Biochemist: The target is the flagellar protein FliJ: MPSQLPLDMLIGLAKDSTDEAARELGRLSAERNNAEQQLNMLQDYRQDYLQRMQTAMQSGMSAADCHNYQRFIATLDDAIGQQRHVLHRAEAHLNDGRLNWQQQKRKLNSFDTLAQRESRTQALLEARREQRVNDEYSARLVRRQAGF

The starting nanobody, numbered sequentially along its chain, is: QVQLQESGGGLVQAGGSLRLSCTTSGFTFSSSALSWFRQAPGEEREFVGAIIIRFGITDYADSVEGRFTISRDNAKNTFYLQMNSLKTEDTAVYYCARPEGNSPSIRDPNGLHVWGQGTQVTVSS

Here is the predicted structure of the unmutated complex.
């Protein structure tokens, strides 16, 4: 059984590690959300350009205009593909952060359980010591009054 | 508050070069799309080009493609229009603009809600 001082130190370290893991989760969640927002923005631009190209083709689009729309859409498709990879990596990092936070939280909870047991044991031992002192004092008073 | 301010306009001879700047504030520059438009006297505002800042993806009007280049400097919240091989028909007031929020309307002036005050570019023969 660890002593009261080592266990209190271990709890402090575990609490710090849990807090750090929680802060990292926040950062990873923000990164994943930002990556998703950027992907949605690219998809919206692509949809807008497709609709503009379709409208222009109905109105008699020039060959140069058609080529320019198609080139820009191809550039958007390349960026969308890359942004999907960015989002997938951000999701994987967030999942790893969740698993790490769970591990740190379980470790902290186990140390808290041990600390509660140690605190109760120390309180019980202190109560026994105070009872013995009171009993010894009372016994001395009774013996002195009786003439032993 | 969202603000756009153009600078760098002036008088230049045909065939010359000029670089415009648009300094921005009041929004997240790196996640924005920004456009250049121009307006000659008596004409409607004309799309010149646009950039999706995070990705460096640029689009240009046919009339300026190959001659104009858009670039950005994220540290200064500024994007640029490098104009080369200038022609007299490039004479106009040049504006930078952005859509409100994340609207995808970067080619349509009616979908752009924030405009700079403009900078005059005059190309002499």

Structural biologist: All the structures and binding effects we discuss are computed predictions, not measurements.

Biochemist: What does I106V, in the nanobody's CDR3, do?

Structural biologist: Predicted binding is weaker than for the starting design, our reference. I106 rests against FliJ's Y49. Valine is a carbon shorter and may cover that ring less well, though the mutant has no reliable placement on the target to confirm this.

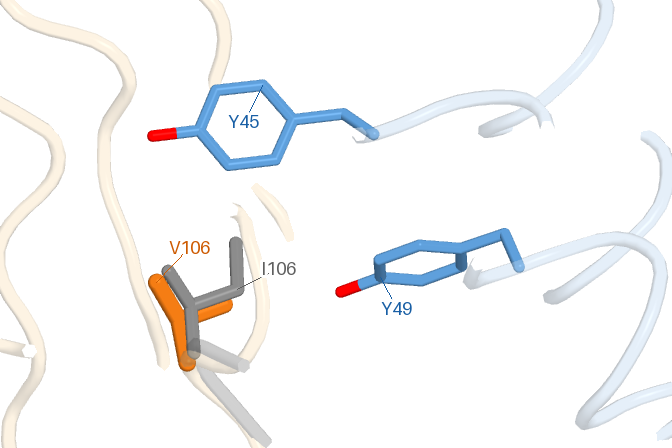
I106V laid onto the reference pose near FliJ's Y45 and Y49, with the old side chain gray, the new one orange and target residues blue. Dashes in these pictures mark polar contacts in a single prediction; some don't hold up in repeat predictions, and the text doesn't count them.

Biochemist: How about F55L, in CDR2?

Structural biologist: It is predicted to be severely damaging. F55 lies against the target's L42 and Q83, and with leucine the binding geometry becomes uncertain. Leucine is still hydrophobic, so the size or flat face of the ring probably matters.

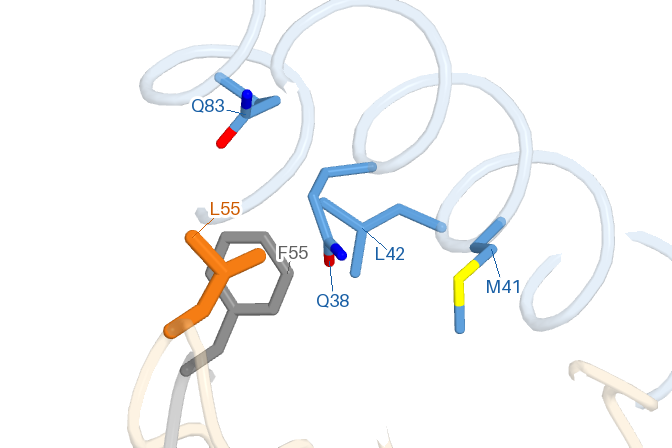
F55L with FliJ's Q38, M41, L42 and Q83.

Biochemist: And F55H at the same position?

Structural biologist: The modelled interaction gets weaker, and no dependable arrangement emerges. Histidine keeps a flat ring, perhaps explaining why it costs less than leucine, but it is smaller and more polar than phenylalanine, and likely a poorer partner for FliJ's L42.

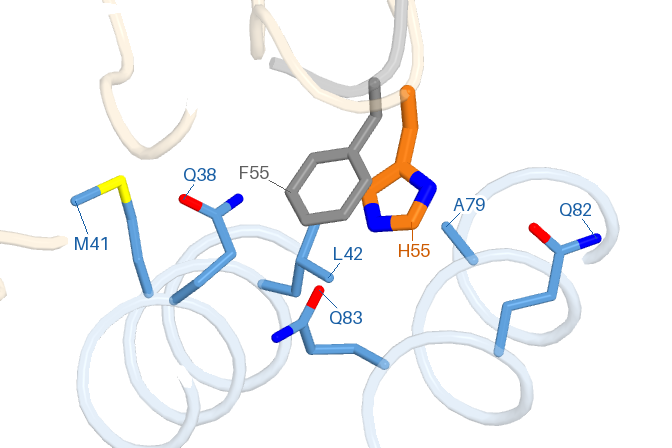
F55H among target residues including Q38, M41, L42 and Q83.

Biochemist: What happens next door with R54M?

Structural biologist: That mutation is predicted to be tolerated, with about the same binding, so the reference keeps arginine. R54 both hydrogen-bonds to FliJ's Q38 and leans against it. Methionine retains only the packing, which suggests that a long, flexible chain matters more here than the hydrogen bond.

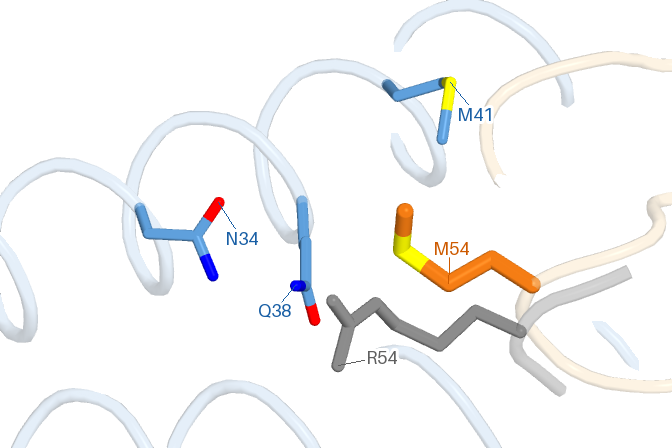
R54M beside FliJ's N34, Q38 and M41.

Biochemist: What about R107Y, in CDR3?

Structural biologist: It is predicted to destabilize the complex. R107 lies along the target's Y49 and R52, whereas tyrosine's contacts cannot be assigned with confidence. A rigid ring may be unable to follow the path of the flexible arginine.

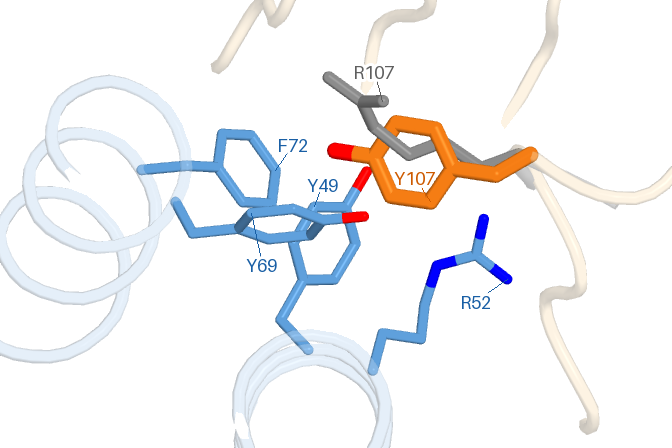
R107Y laid onto the reference pose, with FliJ's Y49, R52, Y69 and F72.

Biochemist: Over in CDR1, how does A33V fare?

Structural biologist: Predicted binding is weaker. The alanine's methyl group touches FliJ's Y45, and the mutant finds no convincing fit. My inference is that there is too little room beside that ring for a branched side chain.

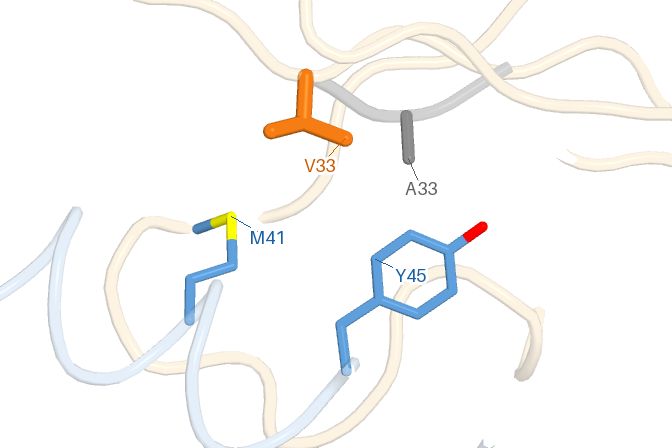
A33V near the target's M41 and Y45.

Biochemist: What is the effect of H113D, in CDR3?

Structural biologist: It is predicted to be advantageous, and this mutant becomes the reference. Neither histidine nor aspartate makes a persistent contact with FliJ, so the contacts don't explain the gain. An indirect effect on loop shape or overall charge is possible.

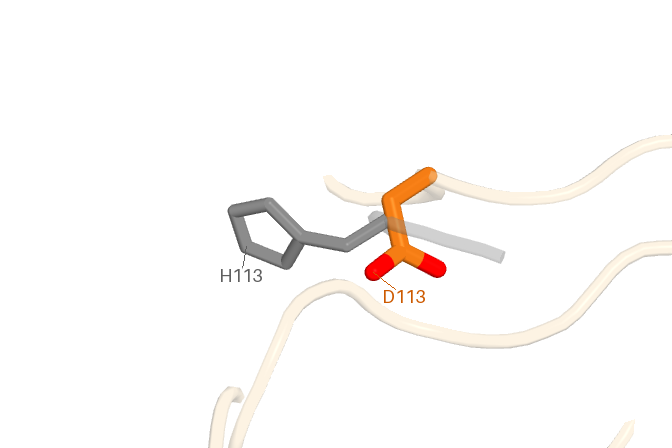
H113D, with no target residue close enough to be drawn.

Biochemist: On that background, what does I52W do in CDR2?

Structural biologist: The modelled interaction gets weaker. I52 sits against FliJ's Y45, and with tryptophan it is unclear how the nanobody docks. The much larger side chain could be crowding the helix surface.

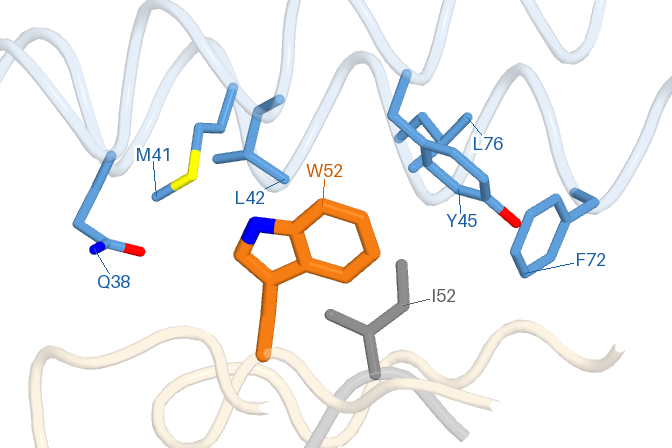
I52W among FliJ residues including L42, Y45, F72 and L76.

Biochemist: And D108L, in CDR3?

Structural biologist: It is predicted to destabilize the complex greatly. D108 only grazes the target's R52, and the mutant has no trustworthy placement, so direct contact explains little. Leucine may remove a useful attraction to that positive charge, or disturb the loop's shape.

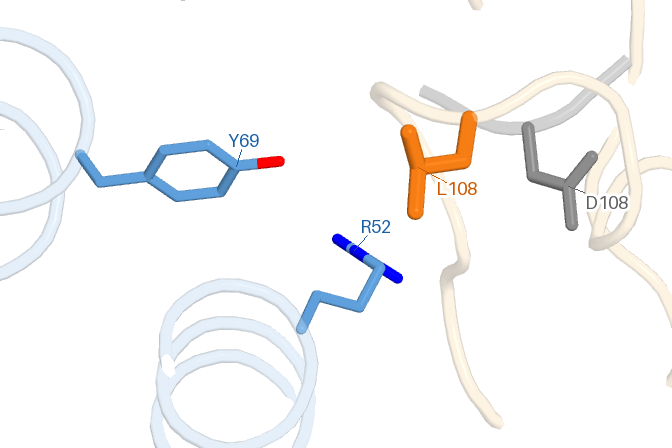
D108L with FliJ's R52 and Y69.

Biochemist: How does T58Y, in CDR2, compare?

Structural biologist: Predicted binding is stronger, making T58Y/H113D the reference. Like threonine, the tyrosine hardly brushes FliJ's F72, and the changes appear elsewhere. The nanobody's R54 and F55 now meet target M41, and its Y60 backbone gains a hydrogen bond to target N68, while its I57 loses touch with target L76. Tyrosine may therefore help by adjusting how its neighbours sit.

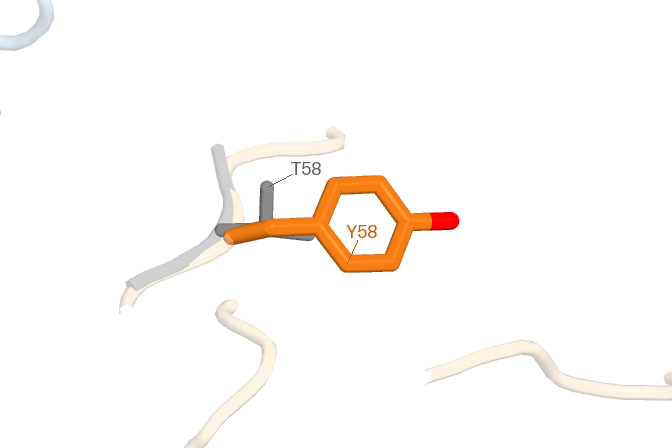
T58Y, with no FliJ residue near enough to be shown.

Biochemist: Returning to position 52, what about I52V?

Structural biologist: It is predicted to be highly damaging. Valine still touches FliJ's Y45, but the nanobody shifts. Its D59 loses both the hydrogen bond and the packing with target Y49, and its Y60 backbone lets go of target N68. New contacts form, with nanobody I57 against target A79, nanobody P104 against target Y49, and a salt bridge from nanobody D62 to target R71, but they apparently don't compensate. Since tryptophan is also unfavorable, isoleucine seems to have the size that seats the surrounding interface.

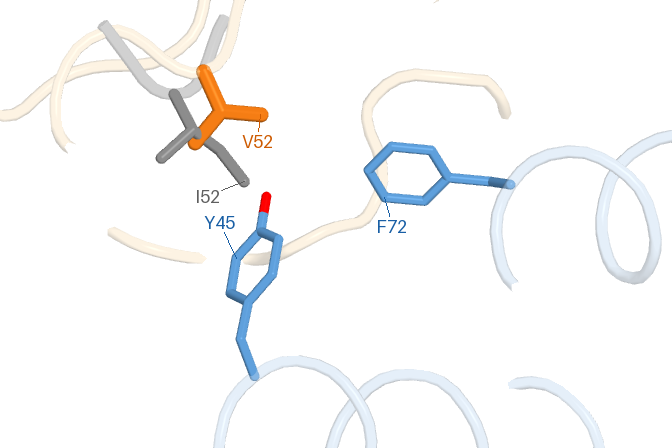
I52V beside the target's Y45 and F72.

Biochemist: What does P104I do in CDR3?

Structural biologist: The modelled interaction gets much weaker. P104 nestles against FliJ's D44, Y45 and D48, and the isoleucine mutant has no well-defined bound position. Proline is compact and restricts the backbone, so replacing it may cost both the close fit and the bend of the loop.

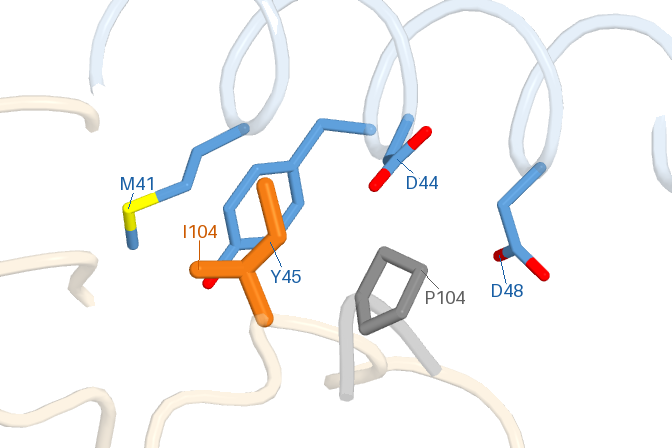
P104I laid onto the reference pose, with FliJ's M41, D44, Y45 and D48.

Biochemist: How about R54Y, in CDR2?

Structural biologist: Predicted binding is far weaker. In this reference R54 rests on FliJ's M41, whereas tyrosine rests on Q38. Farther away, nanobody D62 parts from target A64, and nanobody R107 from target Y69. The stiff ring may compromise the fit beyond its own site.

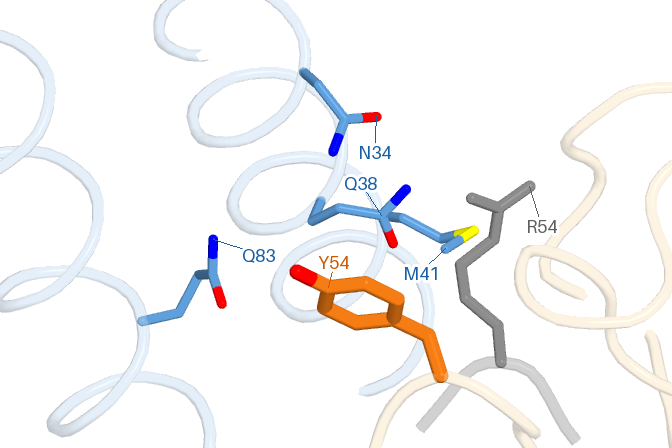
R54Y with the target's N34, Q38, M41 and Q83.

Biochemist: And I57L, in the same loop?

Structural biologist: It is predicted to stabilize the complex, so the reference becomes I57L/T58Y/H113D. Leucine keeps isoleucine's contact with FliJ's F72 and also reaches A79, while the nanobody's I52 now meets F72 too. The side chains are the same size, so moving the branch point outward probably suits this hydrophobic patch better.

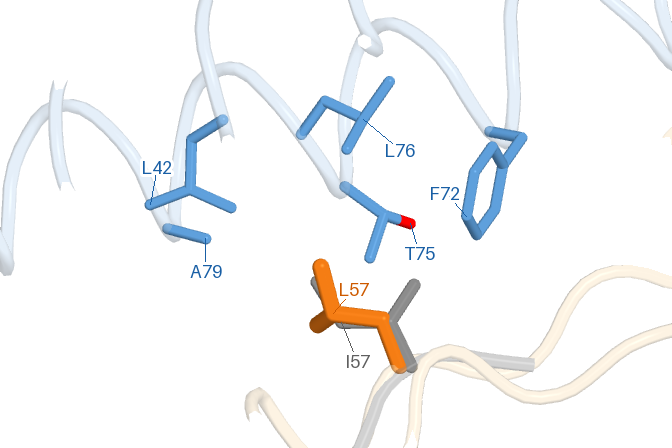
I57L with FliJ's L42, F72, T75, L76 and A79.

Biochemist: What does R54Y do with L57 in place?

Structural biologist: It is predicted to be damaging, so arginine stays. Tyrosine again trades the target's M41 for Q38, this time adding a hydrogen bond to it. That bond may soften the loss, but on both backgrounds the ring appears to suit this site less well than a flexible chain.

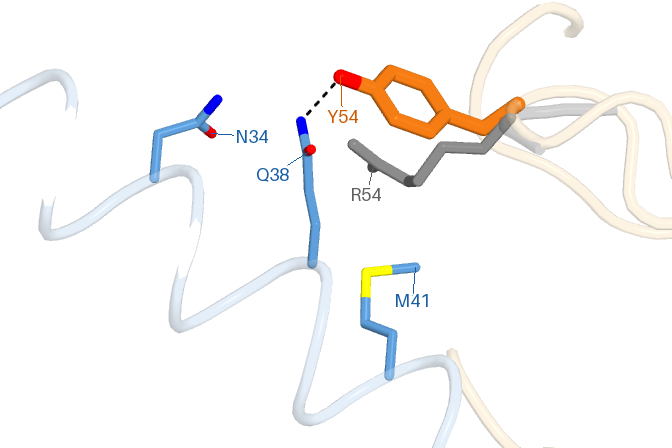
R54Y near FliJ's N34, Q38 and M41.

Biochemist: Which design comes out best overall?

Structural biologist: I57L/T58Y/H113D, whose predicted binding is far stronger than the starting nanobody's. Its sequence is: QVQLQESGGGLVQAGGSLRLSCTTSGFTFSSSALSWFRQAPGEEREFVGAIIIRFGLYDYADSVEGRFTISRDNAKNTFYLQMNSLKTEDTAVYYCARPEGNSPSIRDPNGLDVWGQGTQVTVSS

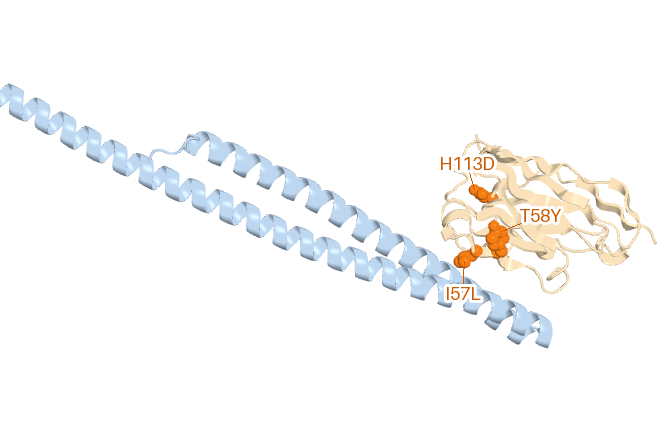
The whole final complex, with FliJ pale blue, the nanobody pale orange and the side chains of I57L/T58Y/H113D as orange spheres.

Biochemist: So what does FliJ want from a binder?

Structural biologist: The predictions favor closely fitted hydrophobic side chains along its helices. In CDR2, that means isoleucine at 52 against FliJ's Y45 and F72, phenylalanine at 55 against Q38, M41 and L42, and leucine at 57 against F72 and A79. Position 54 seems to prefer a long, flexible chain. In CDR3, they favor proline at 104 over the target's D44, Y45 and D48, isoleucine at 106 on Y45 and Y49, and arginine at 107 along Y49, R52 and Y69.

Polar contacts complete the modelled interface. The nanobody's D59 hydrogen-bonds to FliJ's Y49, its S105 to D48, and its R107 and Y60 backbone to N68, while its E65 and D108 form salt bridges with FliJ's R71 and R52, respectively. Tyrosine at 58 and aspartate at 113 are favored too, apparently for indirect reasons.

The predictions argue against adding bulk at nanobody positions 33 or 52, shortening I52 or I106, putting tyrosine at 54 or 107, and giving up the phenyl ring at 55, the proline at 104 or the acid at 108.